# Tuning a minibinder against a bacterial MoaB/Mog protein

The target, a MoaB/Mog domain-containing protein: MPSAEIISIGSELLLGQIVDTNATWMAQRLTEIGVNLYRKSVVGDNKARMFDVINQALERSDIVICGGGLGPTQDDITREVIAKVTHRKLILDKDLLNTIDTMFRSRGFLMTKNNERQAYIPEGSVKIHNPNGTAPSFAVEDPRGVVFALPGVPFELKWLFSNEVTPYLKEKFTFLM

The starting 63-residue binder: GMTLEEKEKRIKELEDEGLEKTFFFRAGKYQGEDEEKAYKEILEIQVEYNKVDQEREEDIKNN

Modelled complex:
């Protein structure tokens, strides 16, 4: 039975400004498919503290699910931290860039420099299509386990988890329900 | 209270509104006081969405 940890990223969650409903929801979904969830953590938007939490989780769990920190702002550093934890370069993905550009153009906008940041992923990541937002999701297959990066917006996260994360886990771990 | 069908319709409305407002917020459409107001409205939509979606899941379980 695979083990998992959930890491919720965001200063608003850490400081109690909003309730972390995503982690609760994902915990229930993991239980339904037979994944052993042993830890849930909340961490703010801080490079060193995020590195420590994610790295420790990857040292002890098969599956690490990070939620949040994939927006366009300078505080959205989840992509960079996961790349560092997994010893990968953070690279601009042309297909993701084109996807984001299309979303903006379809609404009559031009993509900003900040939104271009969302097209950077750890080199060699498994790309996870997000049809509901600009924040691409991804999984990094590391020798220690798999690390997922999901957006923190419930509408996006729930869809991605059900339609992309769950099928991935069932394929990788043949004993899941 | 709402029926299961009414909850599903409300969830779709909240998703559509929330995703649109979130896109414009991230695209920089809102500035100054409007930015803070938009952020607050987005969070309120998320709270209602989570509440109605939880109720929908409970209805499905009970029926």
């Amino acid at each position: 039975m695979p083990s998992a940890e959930i890491i919720s990223i965001g200063s608003e969650l850490l400081l109690g400004q909003i309730v972390d409903t995503n982690a609760t929801w994902m915990a229930q979904r993991l239980t339904e498919i037979g994944v052993n969830l042993y830890r849930k953590s909340v961490v703010g938007d801080n490079k060193a503290r995020m590195f420590d939490v994610i790295n420790q989780a990857l040292e002890r769990s098969d599956i690490v699910i990070c939620g949040g920190g994939l927006g366009p702002t300078q505080d959205d550093i989840t992509r960079e931290v996961i790349a560092k934890v997994t010893h990968r370069k953070l690279i601009l993905d042309k297909d993701l860039l084109n996807t984001i550009d299309t979303m903006f153009r379809s609404r009559g906008f031009l993509m900003t420099k900040n939104n271009e940041r969302q097209a950077y992923i750890p080199e060699g990541s498994v790309k996870i299509h997000n049809p509901n937002g600009t924040a691409p999701s991804f999984a990094v297959e590391d020798p220690r386990g798999v690390v997922f990066a999901l957006p923190g917006v419930p509408f996006e996260l729930k869809w991605l988890f059900s339609n992309e994360v769950t099928p991935y886990l069932k394929e990788k771990f043949t004993f899941l329900m | 209270g709402m029926t299961l069908e009414e909850k599903e319709k409300r969830i779709k409305e909240l998703e559509d509104e929330g995703l649109e407002k979130t896109f414009f917020f991230r695209a920089g459409k809102y500035q100054g006081e409007d930015e803070e107001k938009a952020y607050k409205e987005i969070l309120e939509i998320q709270v209602e969405y989570n509440k109605v979606d939880q109720e929908r899941e409970e209805d499905i379980k009970n029926n």

The target's site includes nonpolar Ile18, Val153, Pro154, Phe104, Phe109 and Phe155, alongside polar Asn132 and acidic Glu12 and Glu156. Below, three-letter names denote target residues, and binder residues are spelled out.

All structures and binding effects here are computed, and only experiments could confirm them. Each candidate is compared with the parent, the best design so far.

## Candidate 1

What follows from swapping phenylalanine 24 to valine, arginine 26 to glutamate and aspartate 53 to serine? The first touches Phe109, and the others form salt bridges with Glu156 and Lys158, respectively.

Result: Predicted affinity falls, and the parent stays. No reliable pose emerges, but glutamate 26 may repel Glu156.

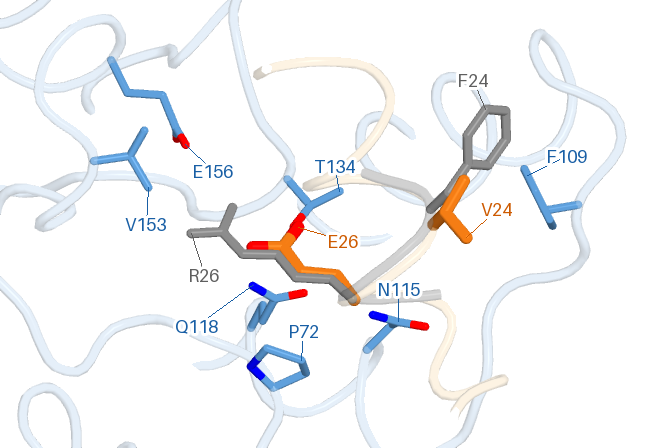
Glutamate 26 and valine 24 near Glu156 and Phe109, with old side chains gray, new ones orange and target residues blue. Here and below, any dashes link polar atoms that lie close in one sampled model; only those that persist from model to model count as bonds in the text.

## Candidate 2

How do glutamate 15 to arginine, leucine 19 to glutamine and tyrosine 39 to lysine fare? The first two lie against Phe155, the leucine also meets Asn132, and the tyrosine grazes Glu12.

Result: The set is computed to be favorable and becomes the parent. Both Phe155 contacts persist, while lysine 39 finds no steady partner. A new hydrogen bond from glutamine 19 to Asn132 may help.

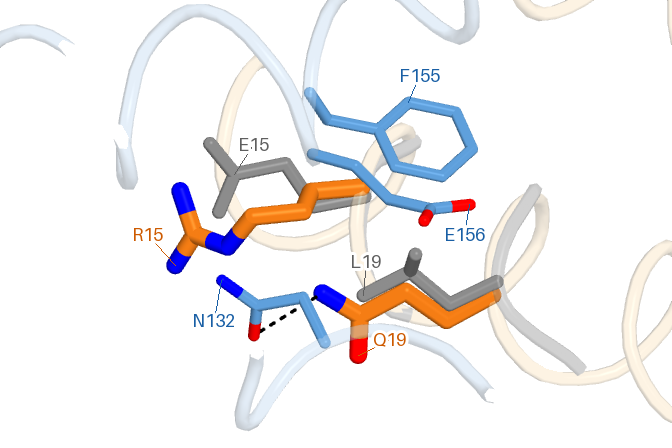
Glutamine 19 and arginine 15 beside Asn132 and Phe155.

## Candidate 3

What about glutamine 19 to leucine, threonine 22 to valine and asparagine 50 to glutamine? Position 19 bonds to Asn132, 22 brushes Phe155, and 50 hydrogen-bonds to Thr21 and Lys158.

Result: Predicted affinity rises, and all three carry forward. Valine 22 settles against Val153, plausibly a better nonpolar match. Glutamine 50 keeps Thr21 and reaches Ile18 and the Val19 backbone. The bond at position 19 appears dispensable.

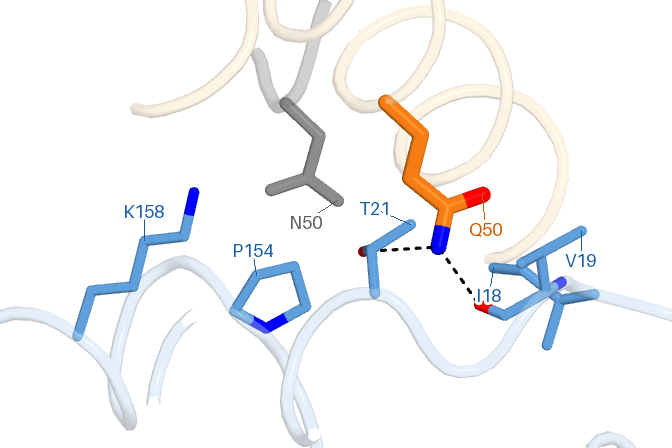
Glutamine 50 among Ile18, Val19 and Thr21.

## Candidate 4

What happens with arginine 10 to lysine, glutamate 35 to arginine and glutamine 46 to proline? Only the glutamine, in a loop, has steady partners: Ile18, Pro154 and Phe155.

Result: The swaps are predicted to destabilize the complex greatly and are dropped. Position 46 loses Ile18, glutamine 50 loses its hydrogen bonds, and arginine 35 skims Thr73. No single swap can be blamed.

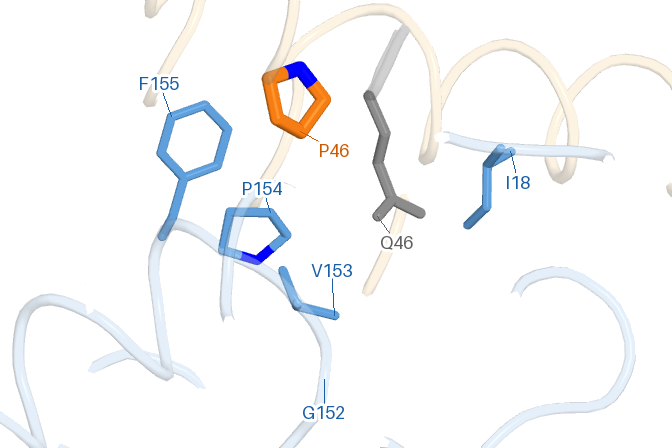
Proline 46 near Ile18, Pro154 and Phe155.

## Candidate 5

How does the first helix take leucine 19 to asparagine, valine 22 to isoleucine and phenylalanine 24 to aspartate? The leucine touches Asn132 and Phe155, the valine Val153, and the phenylalanine Phe109.

Result: Predicted affinity falls steeply, so the parent stands. The pose is uncertain, but aspartate is probably a poor neighbor for the ring of Phe109.

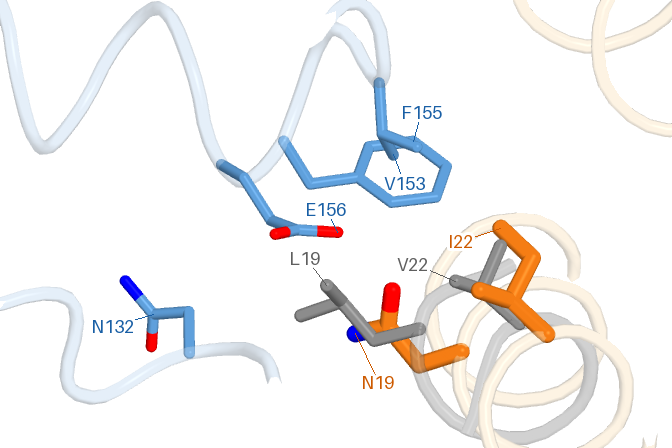
Asparagine 19 and isoleucine 22 near Asn132, Val153 and Phe155.

## Candidate 6

What comes of methionine 2 to leucine, glutamate 36 to lysine and glutamine 46 to proline? Only the glutamine engages the target, at Ile18, Pro154 and Phe155.

Result: This combination is predicted to stabilize the complex and is adopted. Proline keeps just Phe155, and the other two remain unengaged. Elsewhere, lysine 39 gains a salt bridge with Glu12 and lysine 40 meets Ile18, perhaps explaining the gain. Proline alone therefore seems insufficient to explain candidate 4.

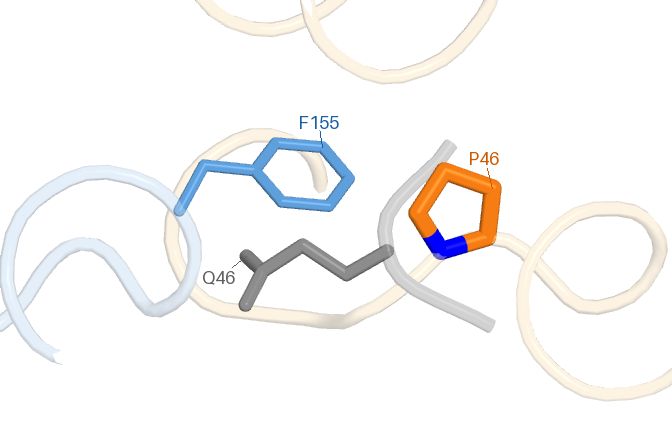
Proline 46 beside Phe155, with the earlier binder laid onto the new pose.

## Candidate 7

Where do lysine 40 to leucine, glutamate 44 to aspartate and tyrosine 49 to arginine lead? The first two touch Ile18, and the tyrosine rests on Phe155.

Result: They are computed to be highly unfavorable and are discarded. No dependable pose is found, though losing an aromatic partner for Phe155 could contribute.

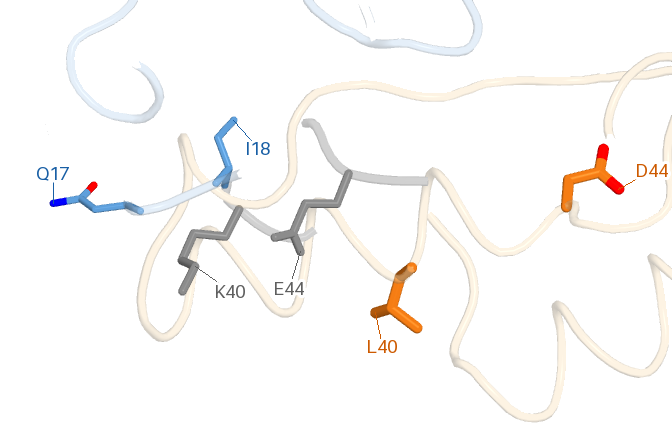
Aspartate 44 and leucine 40 near Gln17 and Ile18, overlaid on the parent's pose.

## Candidate 8

What is the effect of arginine 10 to lysine and aspartate 53 to tyrosine? Neither position holds a steady target contact in the parent.

Result: Predicted affinity rises, making this the new parent. Neither new side chain engages the target, so the contacts leave the gain unexplained.

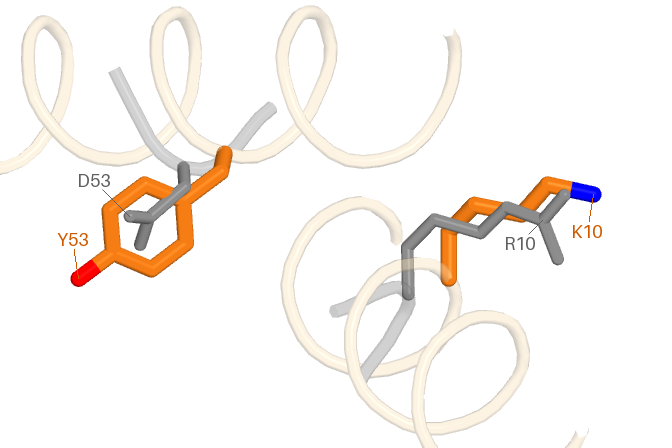
Lysine 10 and tyrosine 53, with no target residue close enough to draw.

## Candidate 9

What if the swaps are arginine 15 to serine, leucine 19 to methionine and tyrosine 49 to arginine? All three touch Phe155, the leucine also meets Asn132, and the arginine hydrogen-bonds to it.

Result: A large drop in predicted affinity leaves the parent in place. There is no trustworthy pose, but disturbing several neighbors of Phe155 together may uncover its ring.

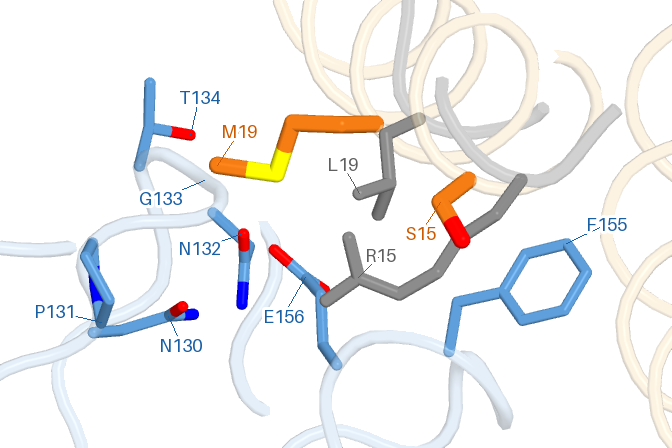
Methionine 19 and serine 15 near Asn132 and Phe155, overlaid on the parent's pose.

## Candidate 10

How do phenylalanine 23 to alanine, lysine 39 to arginine and proline 46 to serine compare? The phenylalanine sits among Phe104, Arg107, Phe109 and Thr134. The lysine pairs with Glu12, and the proline touches Phe155.

Result: The trio is predicted to destabilize the complex severely and is set aside. The pose shifts, arginine 39 misses Glu12, and serine 46 meets Pro154 instead. Alanine reaches only Phe109, probably leaving a gap.

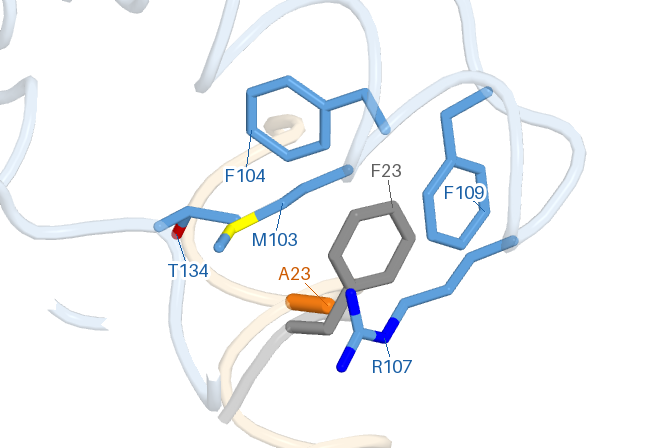
Alanine 23 facing Phe104, Arg107, Phe109 and Thr134.

## Candidate 11

What do arginine 15 to tyrosine and leucine 43 to phenylalanine do? The arginine engages Asn132 and Phe155, while the leucine, in the second helix, nestles among Glu12, Ile18, Gly152 and Val153.

Result: The pair is computed to be unfavorable and is not kept. Tyrosine retains Phe155 but loses the Asn132 bond. Phenylalanine trades Glu12 and Val153 for Pro154, and positions 40 and 44 leave Ile18, suggesting the ring fits awkwardly.

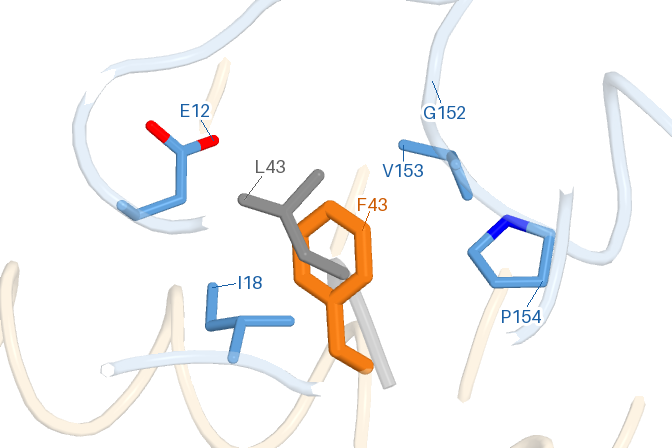
Phenylalanine 43 among Ile18, Gly152 and Pro154.

## Candidate 12

What follows from phenylalanine 23 to leucine and proline 46 to glutamate? The former spans Phe104, Arg107, Phe109 and Thr134, and the latter touches Phe155.

Result: Predicted affinity falls sharply, and the parent remains. Leucine exchanges Thr134 for Met103, glutamate adds Pro154, and lysine 39 loses its salt bridge. The target's aromatic cluster may prefer a ring, though the loop swap could also be responsible.

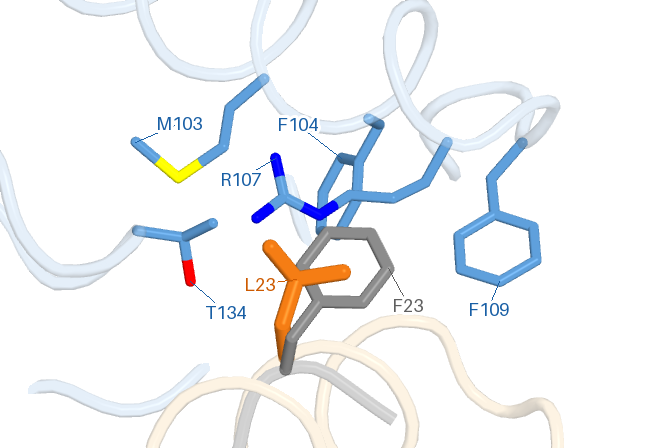
Leucine 23 among Met103, Phe104, Arg107 and Phe109.

## Candidate 13

How does the loop respond to glutamate 44 to arginine and isoleucine 45 to threonine? These touch Ile18 and Pro154, respectively.

Result: Both are dropped, as together they are computed to be strongly unfavorable. Arginine keeps Ile18, threonine meets Phe155 instead, and leucine 43 loses Val153. Poorer nonpolar packing is a possible cause.

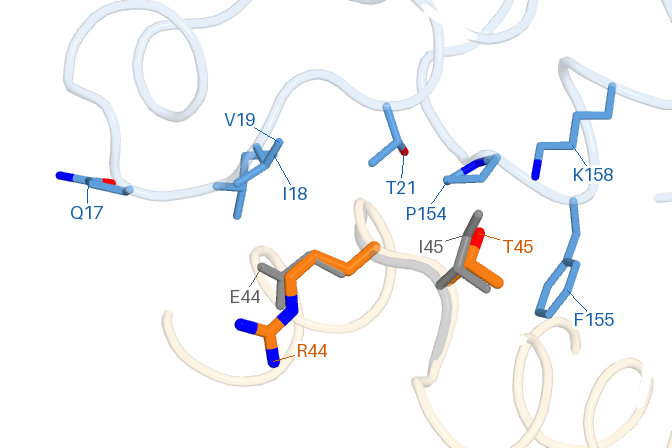
Arginine 44 and threonine 45 near Ile18, Pro154 and Phe155.

## Candidate 14

What about isoleucine 42 to glycine, leucine 43 to valine and proline 46 to glycine? The first two share Val153, the leucine also reaches Glu12, Ile18 and Gly152, and the proline meets Phe155.

Result: The set is predicted to destabilize the complex greatly, so the parent holds. No clear pose results. Smaller side chains probably sacrifice packing, and glycines may loosen the backbone.

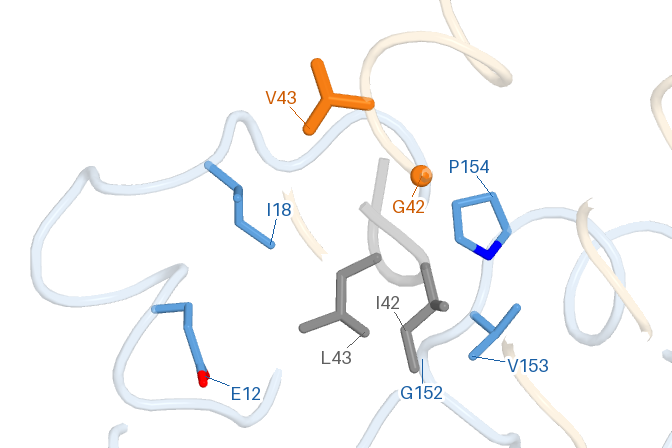
Valine 43 and glycine 42 near Ile18 and Val153, overlaid on the parent's pose.

## Candidate 15

What happens with glutamate 20 to aspartate and leucine 43 to alanine? The glutamate only grazes Arg107, while the leucine contacts Glu12, Ile18, Gly152 and Val153.

Result: Predicted affinity falls far below that of the parent, which stays. The pose is unresolved, but removing the leucine's bulk is the likelier cause.

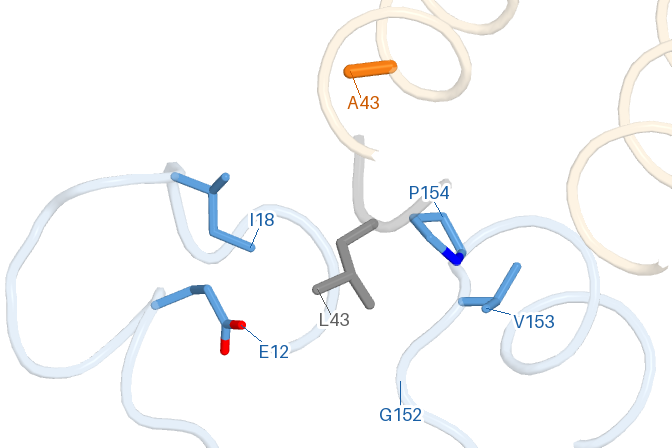
Alanine 43 near Glu12, Ile18, Gly152 and Val153, overlaid on the parent's pose.

## Candidate 16

How do phenylalanine 24 to isoleucine, arginine 26 to serine and lysine 39 to arginine fare? The phenylalanine touches Phe109. The arginine meets Pro72, pairs with Glu156 and makes a backbone hydrogen bond with Asn115. The lysine pairs with Glu12.

Result: The swaps are computed to be very unfavorable and are not adopted. Isoleucine scarcely reaches Phe109, and serine keeps Asn115 and gains Thr134 but loses Pro72 and Glu156. These losses apparently outweigh arginine 39's salt bridges to Glu12 and Asp76.

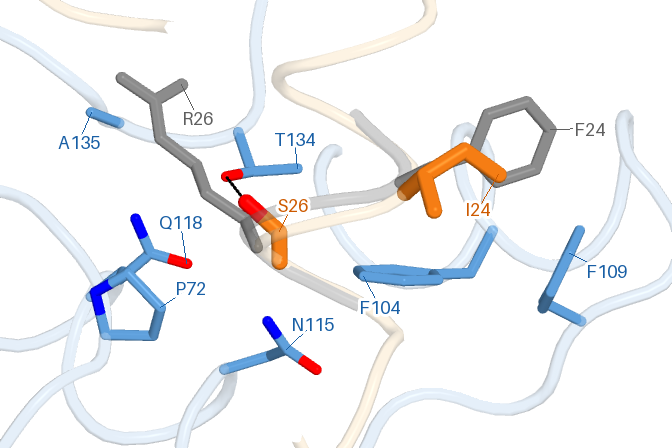
Serine 26 and isoleucine 24 near Phe109, Asn115 and Thr134.

## What does this target want from a binder?

The best design is candidate 8: GLTLEEKEKKIKELRDEGLEKVFFFRAGKYQGEDEKKAKKEILEIPVEYQKVYQEREEDIKNN

It combines the swaps of candidates 2, 3, 6 and 8, with leucine 19 restored. Its modelled interface is confident, and its predicted affinity is far above the starting binder's.

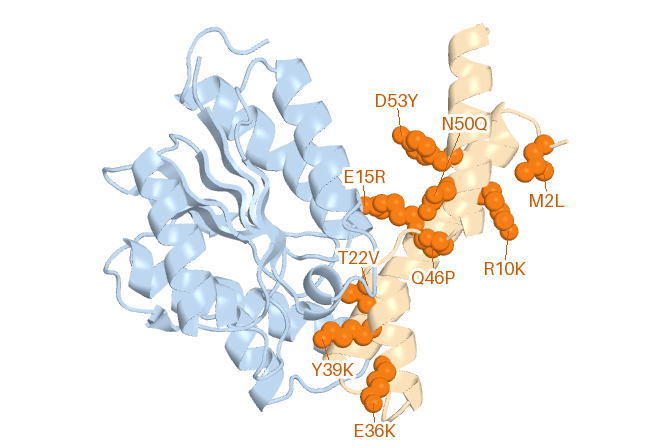
The final complex, with the target pale blue, the binder pale orange and side chains changed from the start as orange spheres.

Swaps always came in groups, so preferences at single positions are inferences. The predictions favor aromatic rings at binder positions 23 and 24, facing the target's Phe104 and Phe109 patch. They favor leucine 43 between Ile18 and Val153, supported by valine 22 and isoleucines 42 and 45. Phe155 is covered by arginine 15, leucine 19, proline 46 and tyrosine 49.

Among polar contacts, they favor long, positive side chains: arginine 26 for Glu156, lysine 39 for Glu12 and arginine 15 for Asn132. They argue against shrinking or enlarging leucine 43, removing the rings at 23, 24 or 49, and putting a short or acidic residue at 26.